A minibinder against an ArsR family regulator

The target was a putative ArsR family transcriptional regulator from Ignavibacteria. Its site comprised a helical face bearing Q43, Y44, S47, K48, T51 and K54, with neighbouring strands and loops, although these names are best read alongside the sequences below.

Correction-free reference sequences follow.

Target sequence: MDKLIEKFKALSDETRLRILNLFLKSGKNLCVCELMDALQLPQYAISKALTILKSADFFTTEKEGTWVYYKLKKESQENKNILSFIKNNLSSTILDQDEERLNKRLMLREKDKCVVGIIPEEDLLKLIKEKIED

Starting binder, 65 residues: GLEEAENELIELLEEFVLAIDDNEEYVAKFTEYFYRAMGAFHEEDEDEIRAIIAEIEADMEELAQ

A model of the two together, with the target as the first chain:
């Protein structure tokens, strides 16, 4: 009972649902910097949201070199049911915008790994433009 | 070793971000610790990682008061 309540409490927030949507739609393990750029939110807001979701058993983390990747925990039937409900019932303009920004941010990966950290938006957009023009 | 220190810092940052409860002074500290940790991971600087850990532990004790 208490663990399920914690999961629903963790899901009762716009930012945390936006984060979950990105993992569900991209199917990728993601870094804090990528989520910051996709949602256009400060580092503290993203880190707090991810930690709340991890405490509710939605994520694990894996460090590869400099980067900490968050990975959805899909193995339990409870998580599968909850995540499937979210995936099938979330739709909005803001979620579409988040996904578009994430797709562009992921173009900066090399061999599907994070290599670009936290940089000013002007520099980020310049790098993305350069990748598109290649 | 280095990997143990890195994992400890990751877990401690997670504990800290929840303990802050949006206190602006500590939000700024968290942001700085996060950036320092990324730099220390890049440089594989175990001494800096352990320094960050000690600083966060002190801040968490202050918050608990």
């Amino acid at each position: 009972m208490d663990k399920l309540i914690e999961k629903f409490k963790a899901l009762s927030d716009e930012t945390r649902l936006r984060i979950l949507n990105l993992f569900l739609k991209s199917g990728k393990n993601l870094c804090v910097c990528e989520l910051m750029d996709a949602l256009q939110l400060p580092q503290y807001a993203i880190s707090k949201a991810l930690t709340i979701l991890k405490s509710a058993d939605f994520f694990t983390t894996e460090k590869e070199g400099t980067w900490v990747y968050y990975k959805l925990k899909k193995e339990s039937q409870e998580n599968k049911n909850i995540l499937s409900f979210i995936k099938n019932n979330l739709s909005s303009t803001i979620l579409d915008q988040d996904e578009e920004r994430l797709n562009k941010r992921l173009m900066l990966r090399e061999k599907d790994k994070c290599v670009v950290g936290i940089i000013p938006e002007e520099d980020l957009l310049k790098l993305i433009k350069e990748k598109i023009e290649d | 070793g280095l990997e143990e220190a890195e994992n400890e810092l990751i877990e401690l940052l997670e504990e800290f971000v929840l303990a802050i409860d949006d206190n602006e002074e500590y939000v700024a500290k968290f942001t700085e610790y996060f950036y320092r940790a990324m730099g220390a991971f890049h440089e594989e600087d175990e001494d800096e990682i352990r320094a960050i850990i000690a600083e966060i532990e002190a801040d968490m004790e202050e918050l608990a008061q």

The target's strands supplied K63, W67 and V68, and its loops T66 and I118. The binder met this surface with its first two helices and their connecting loop. All structures and outcomes here were computed by structure prediction, and none was measured in an assay. Each variant was compared with the template, the best design up to that point.

1. The first variant combined V17E, F30Q and H42N. Binder V17 had nestled among target Y44, S47, K48 and T51, F30 had rested against target Q43, Y44 and S47, and H42 had grazed target T66. The variant underperformed badly in silico. No reliable pose emerged, perhaps because the central position 17 could not accommodate a charge, though no mutation was tested alone.

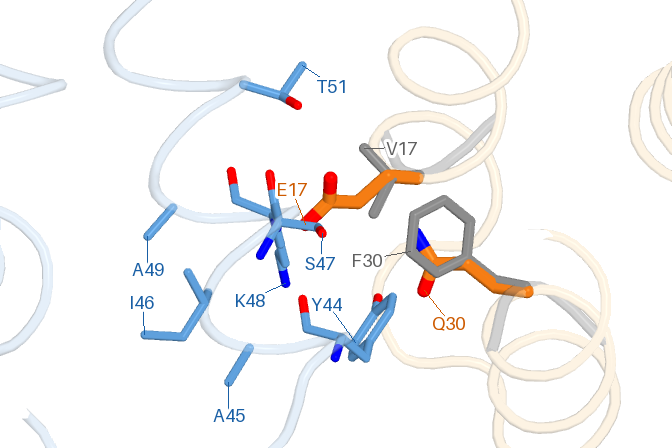
V17E and F30Q, overlaid on the template's pose near target Y44, S47, K48 and T51, with old side chains gray, new ones orange and target residues blue. These views use one predicted model apiece and draw its polar contacts as dashes; the discussion ignores those that don't recur across predictions.

2. E14Y and I20V altered helix 1, where E14 had touched target T51 and formed a salt bridge with K54, and I20 had leaned on target Y44. This pair also underperformed severely, leaving the binder's placement uncertain. Tyrosine cannot form that salt bridge, a plausible cause, but the smaller valine may have contributed.

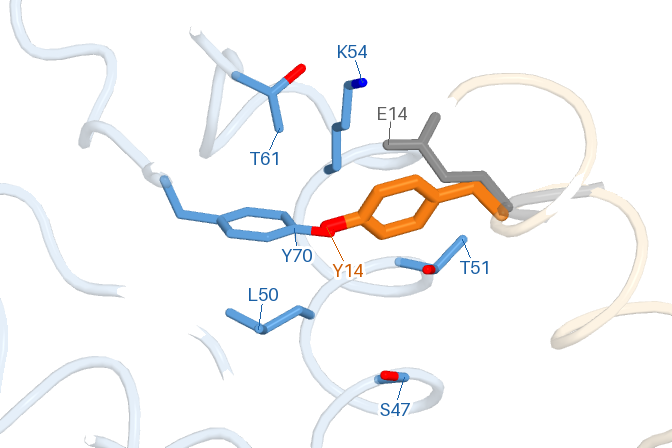
E14Y, overlaid on the template's pose near target T51 and K54.

3. E14D alone shortened the acid facing target T51 and K54. It outperformed the starting design in silico and became the template. Aspartate kept both contacts and added a hydrogen bond to T51, suggesting that its shorter reach suited the hydroxyl and the lysine together.

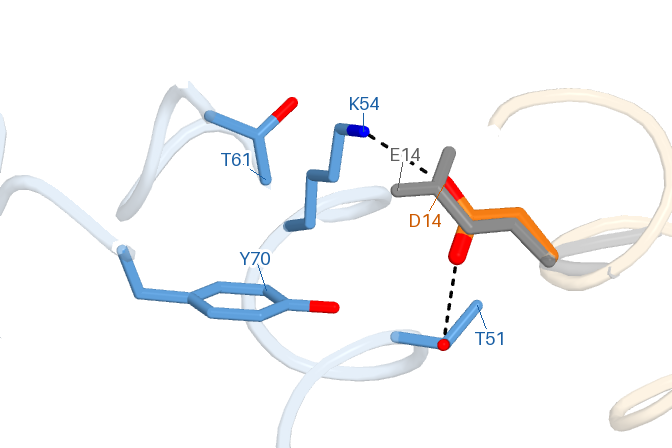
E14D beside target T51 and K54.

4. D14E reversed that mutation, while Y35E replaced a helix 2 ring that lay against target I118. The result underperformed the template. The hydrogen bond to target T51 disappeared and E35 found no lasting partner, so either loss could have been responsible.

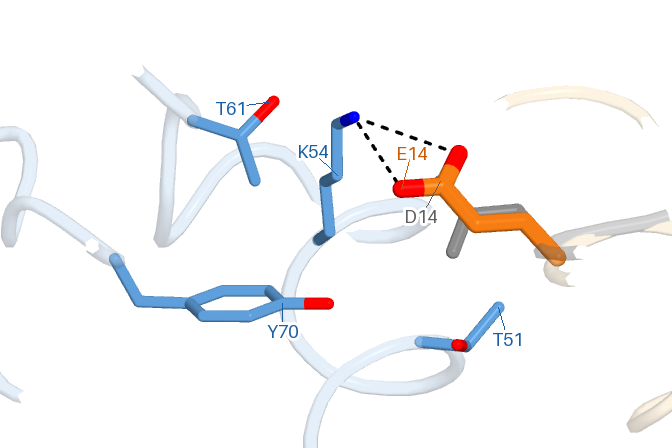
D14E beside target T51 and K54.

5. D21N changed a loop residue that skimmed target Y44, and Y35M changed the ring beside target I118. In silico, the variant underperformed. N21 remained peripheral and M35 only brushed I118. Methionine may have covered that nonpolar side chain less well, although the loop's lost charge could also have mattered.

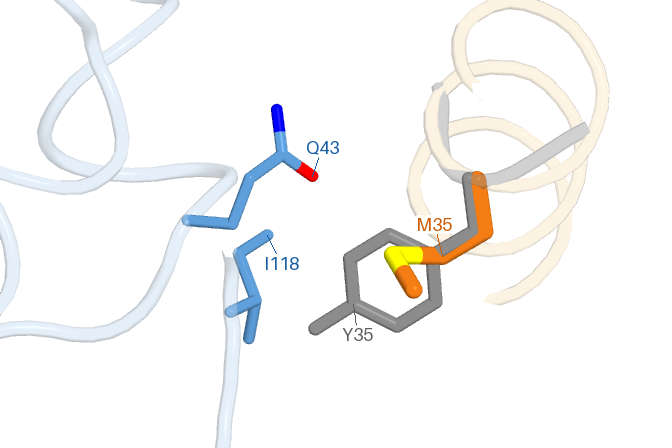
Y35M near target Q43 and I118.

6. D14E was next combined with I20A and E61A. D14 had engaged target T51 and K54, I20 had touched target Y44, and E61 in helix 3 had no regular partner. The combination underperformed by a wide margin. E14 retained K54 but lost T51, while neither alanine held a contact. Helix 1 may have been loosened at both positions at once.

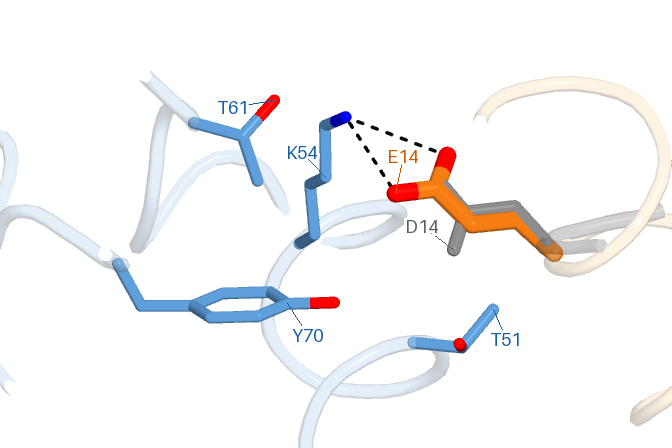
D14E near target T51 and K54.

7. F30H and M38Q made helix 2 more polar, at residues that had met target Q43, Y44 and S47, and target W67, respectively. The pair outperformed the template and was carried forward. H30 stayed against Y44 and hydrogen-bonded to Q43, as binder T31 now did too, while Q38 kept W67. Histidine probably suited a spot offering both a ring and an amide, but its share could not be separated from that of Q38.

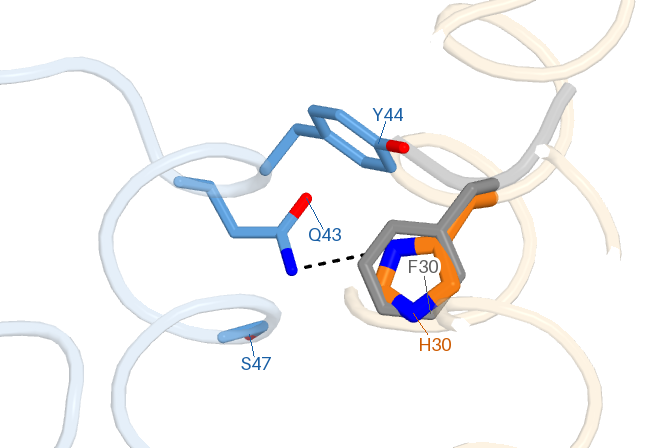
F30H among target Q43, Y44 and S47.

8. F41L and H42Y lay further along helix 2. F41 had spanned target K63 and T66, and H42 by now hydrogen-bonded to T66. The variant heavily underperformed in silico. L41 reached only K63, and Y42 touched T66 without the hydrogen bond, suggesting a poorer fit to the target's loop.

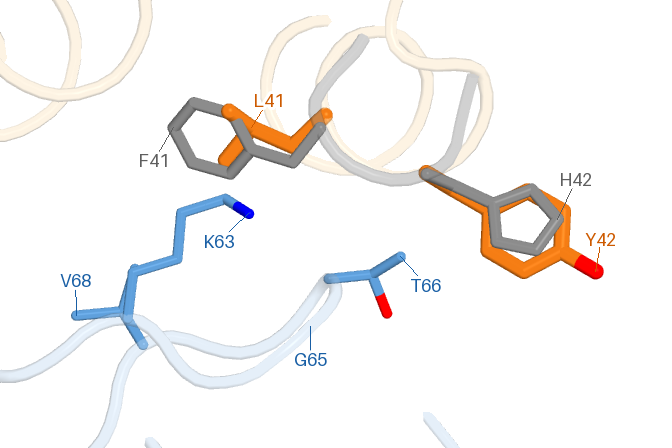
F41L and H42Y near target K63 and T66.

9. I20L and D21L, both beside target Y44, accompanied F41V at the K63 and T66 contact. This variant underperformed sharply. L20 kept Y44 and binder D22 settled against it, but L21 and binder H30 lost touch with that ring. V41 merely grazed target G65 and T66, and binder H42 lost its hydrogen bond. Valine was probably too small to replace the phenyl ring.

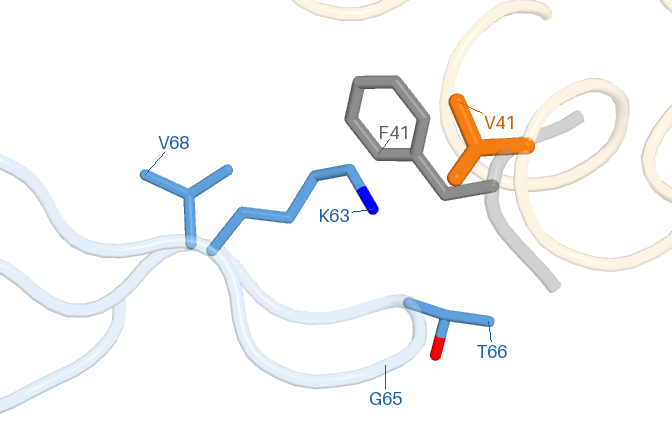
F41V near target K63, G65 and T66.

10. D21L, at the edge of target Y44, returned with Q38N and F41I, replacing the residues against target W67 and against K63 and T66. Again the variant underperformed greatly. L21 stayed marginal, the shorter N38 lost W67, and I41 kept only T66. Binder I10 also left target K63, although F34 gained target I118. Shortened side chains seemed unable to reach across this part of the site.

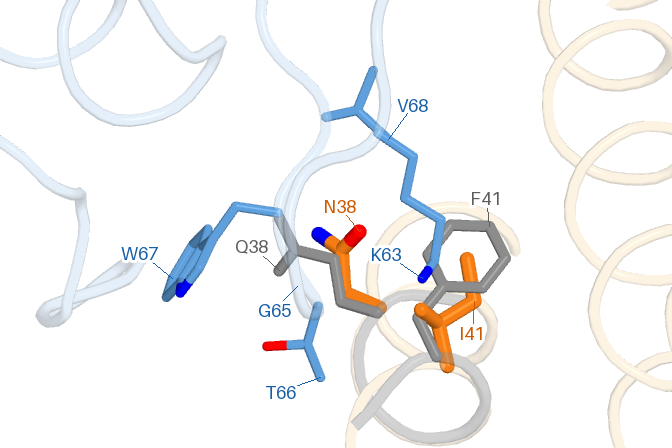
F41I and Q38N near target K63, T66 and W67.

11. F34G alone removed a helix 2 ring lying against target V32 and Q43. It underperformed in silico. Glycine scarcely reached Q43, and although binder H30 drew closer to that residue, binder T31 and H42 lost their hydrogen bonds. Lost nonpolar contact and glycine's weak helix preference were both likely costs.

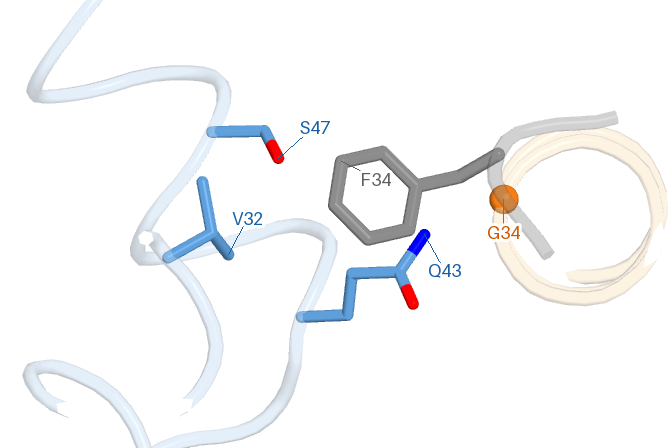
F34G near target V32 and Q43.

12. I20L, against target Y44, was paired with F41Y, against target K63 and T66. The variant performed on a par with the template, which was retained. Both new residues kept their partners, while binder D22 gained side-on contact with Y44 and H30 lost it. Tyrosine's tolerance suggested that position 41 needed an aromatic ring's breadth.

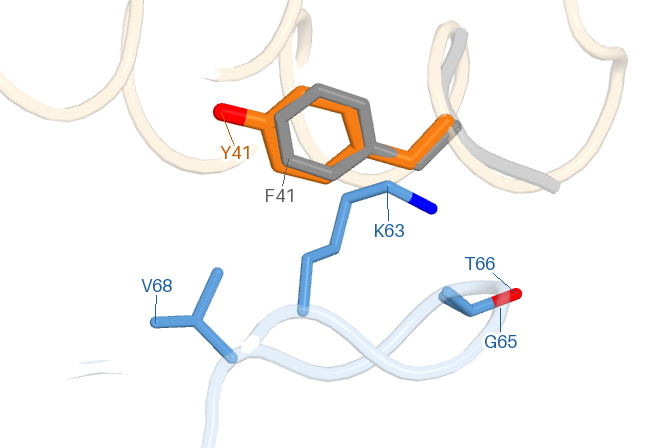
F41Y beside target K63 and T66.

13. D21L, on the fringe of target Y44, joined T31Y and H42S, which replaced hydrogen-bond partners of target Q43 and T66. Together they underperformed. L21 remained peripheral, and Y31 and S42 touched the same partners without hydrogen bonds. Proximity alone apparently did not substitute for polar pairing, though D21L may have carried its own cost.

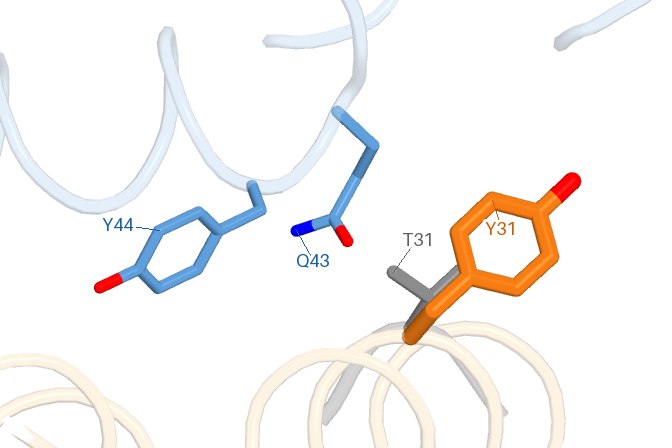
T31Y near target Q43 and Y44.

14. E11D and D14E exchanged the lengths of two acids that both formed salt bridges with target K54. The variant matched the template in silico and was not adopted. D11 lost K54, while E14 kept it and touched target T51 without a hydrogen bond. The contacts did not explain the tie, which showed that aspartate's advantage at 14 depended on context.

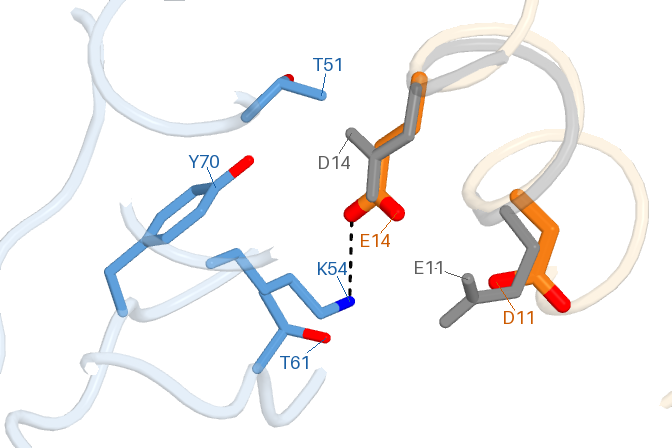
D14E and E11D near target T51 and K54.

15. D14E, L18E and V27I altered residues that had touched target T51 and K54, T51, and Y44, respectively. The trio underperformed the template. E18 kept T51 and hydrogen-bonded to target S55, and I27 kept Y44, but E14 and binder V17 both lost T51. The new bond apparently did not repay the poorer fit around that threonine.

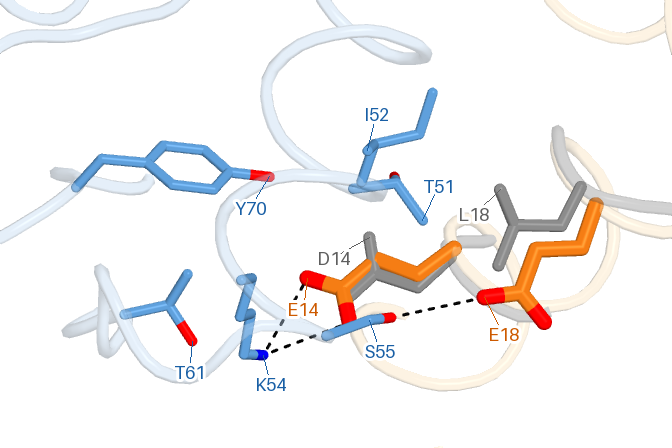
D14E and L18E near target T51, K54 and S55.

16. I20A trimmed the side chain against target Y44, while E24P and E43D changed helix 2 residues without stable target contacts. This variant outperformed the template in silico and replaced it. A20 still touched Y44 and binder Y35 gained target Q43, but binder D22 and H42 each lost a hydrogen bond. These contacts offered no clear explanation. Proline may have stabilized the start of helix 2, though its effect was not isolated.

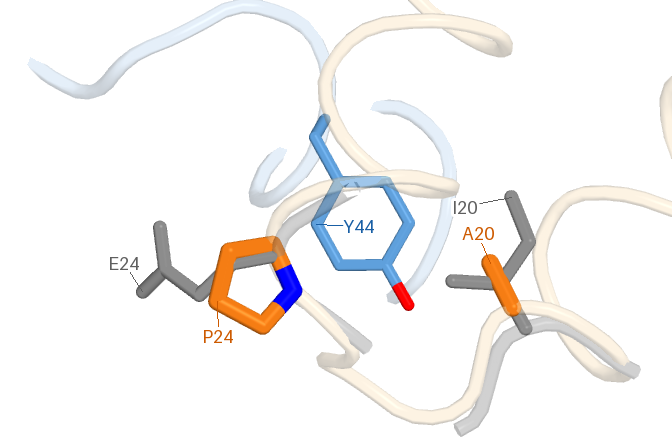
I20A and E24P, with target Y44.

Variant 16 was the best overall, carrying E14D, I20A, E24P, F30H, M38Q and E43D. It far outperformed the starting design in silico, and its predicted interface was confident.

Final binder: GLEEAENELIELLDEFVLAADDNPEYVAKHTEYFYRAQGAFHDEDEDEIRAIIAEIEADMEELAQ

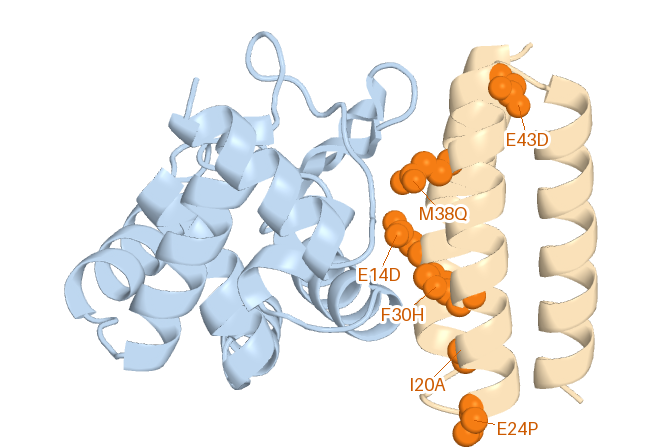
The final complex, with the target pale blue, the binder pale orange and side chains that differ from the start as orange spheres.

The predictions favored an acid at binder position 14, often best as aspartate, facing target T51 and K54. They retained nonpolar V17 at the centre of the helical face, with L18 against target T51 and V27 against Y44, where position 20 could be as small as alanine. Binder E6, E11 and D22 paired with target K63, K54 and K48. On helix 2, they favored hydrogen-bonding H30 and T31 at target Q43, a ring at 34 against target V32, tyrosine at 35 near target I118, a side chain as long as glutamine at 38 for target W67, and phenylalanine or tyrosine at 41 across target K63 and T66.

The clearest thing to avoid was glycine at 34. Aliphatic residues at 41, a charge at 17, tyrosine at 14 and replacements of D21 or H42 also accompanied poorer predictions, although always alongside other mutations.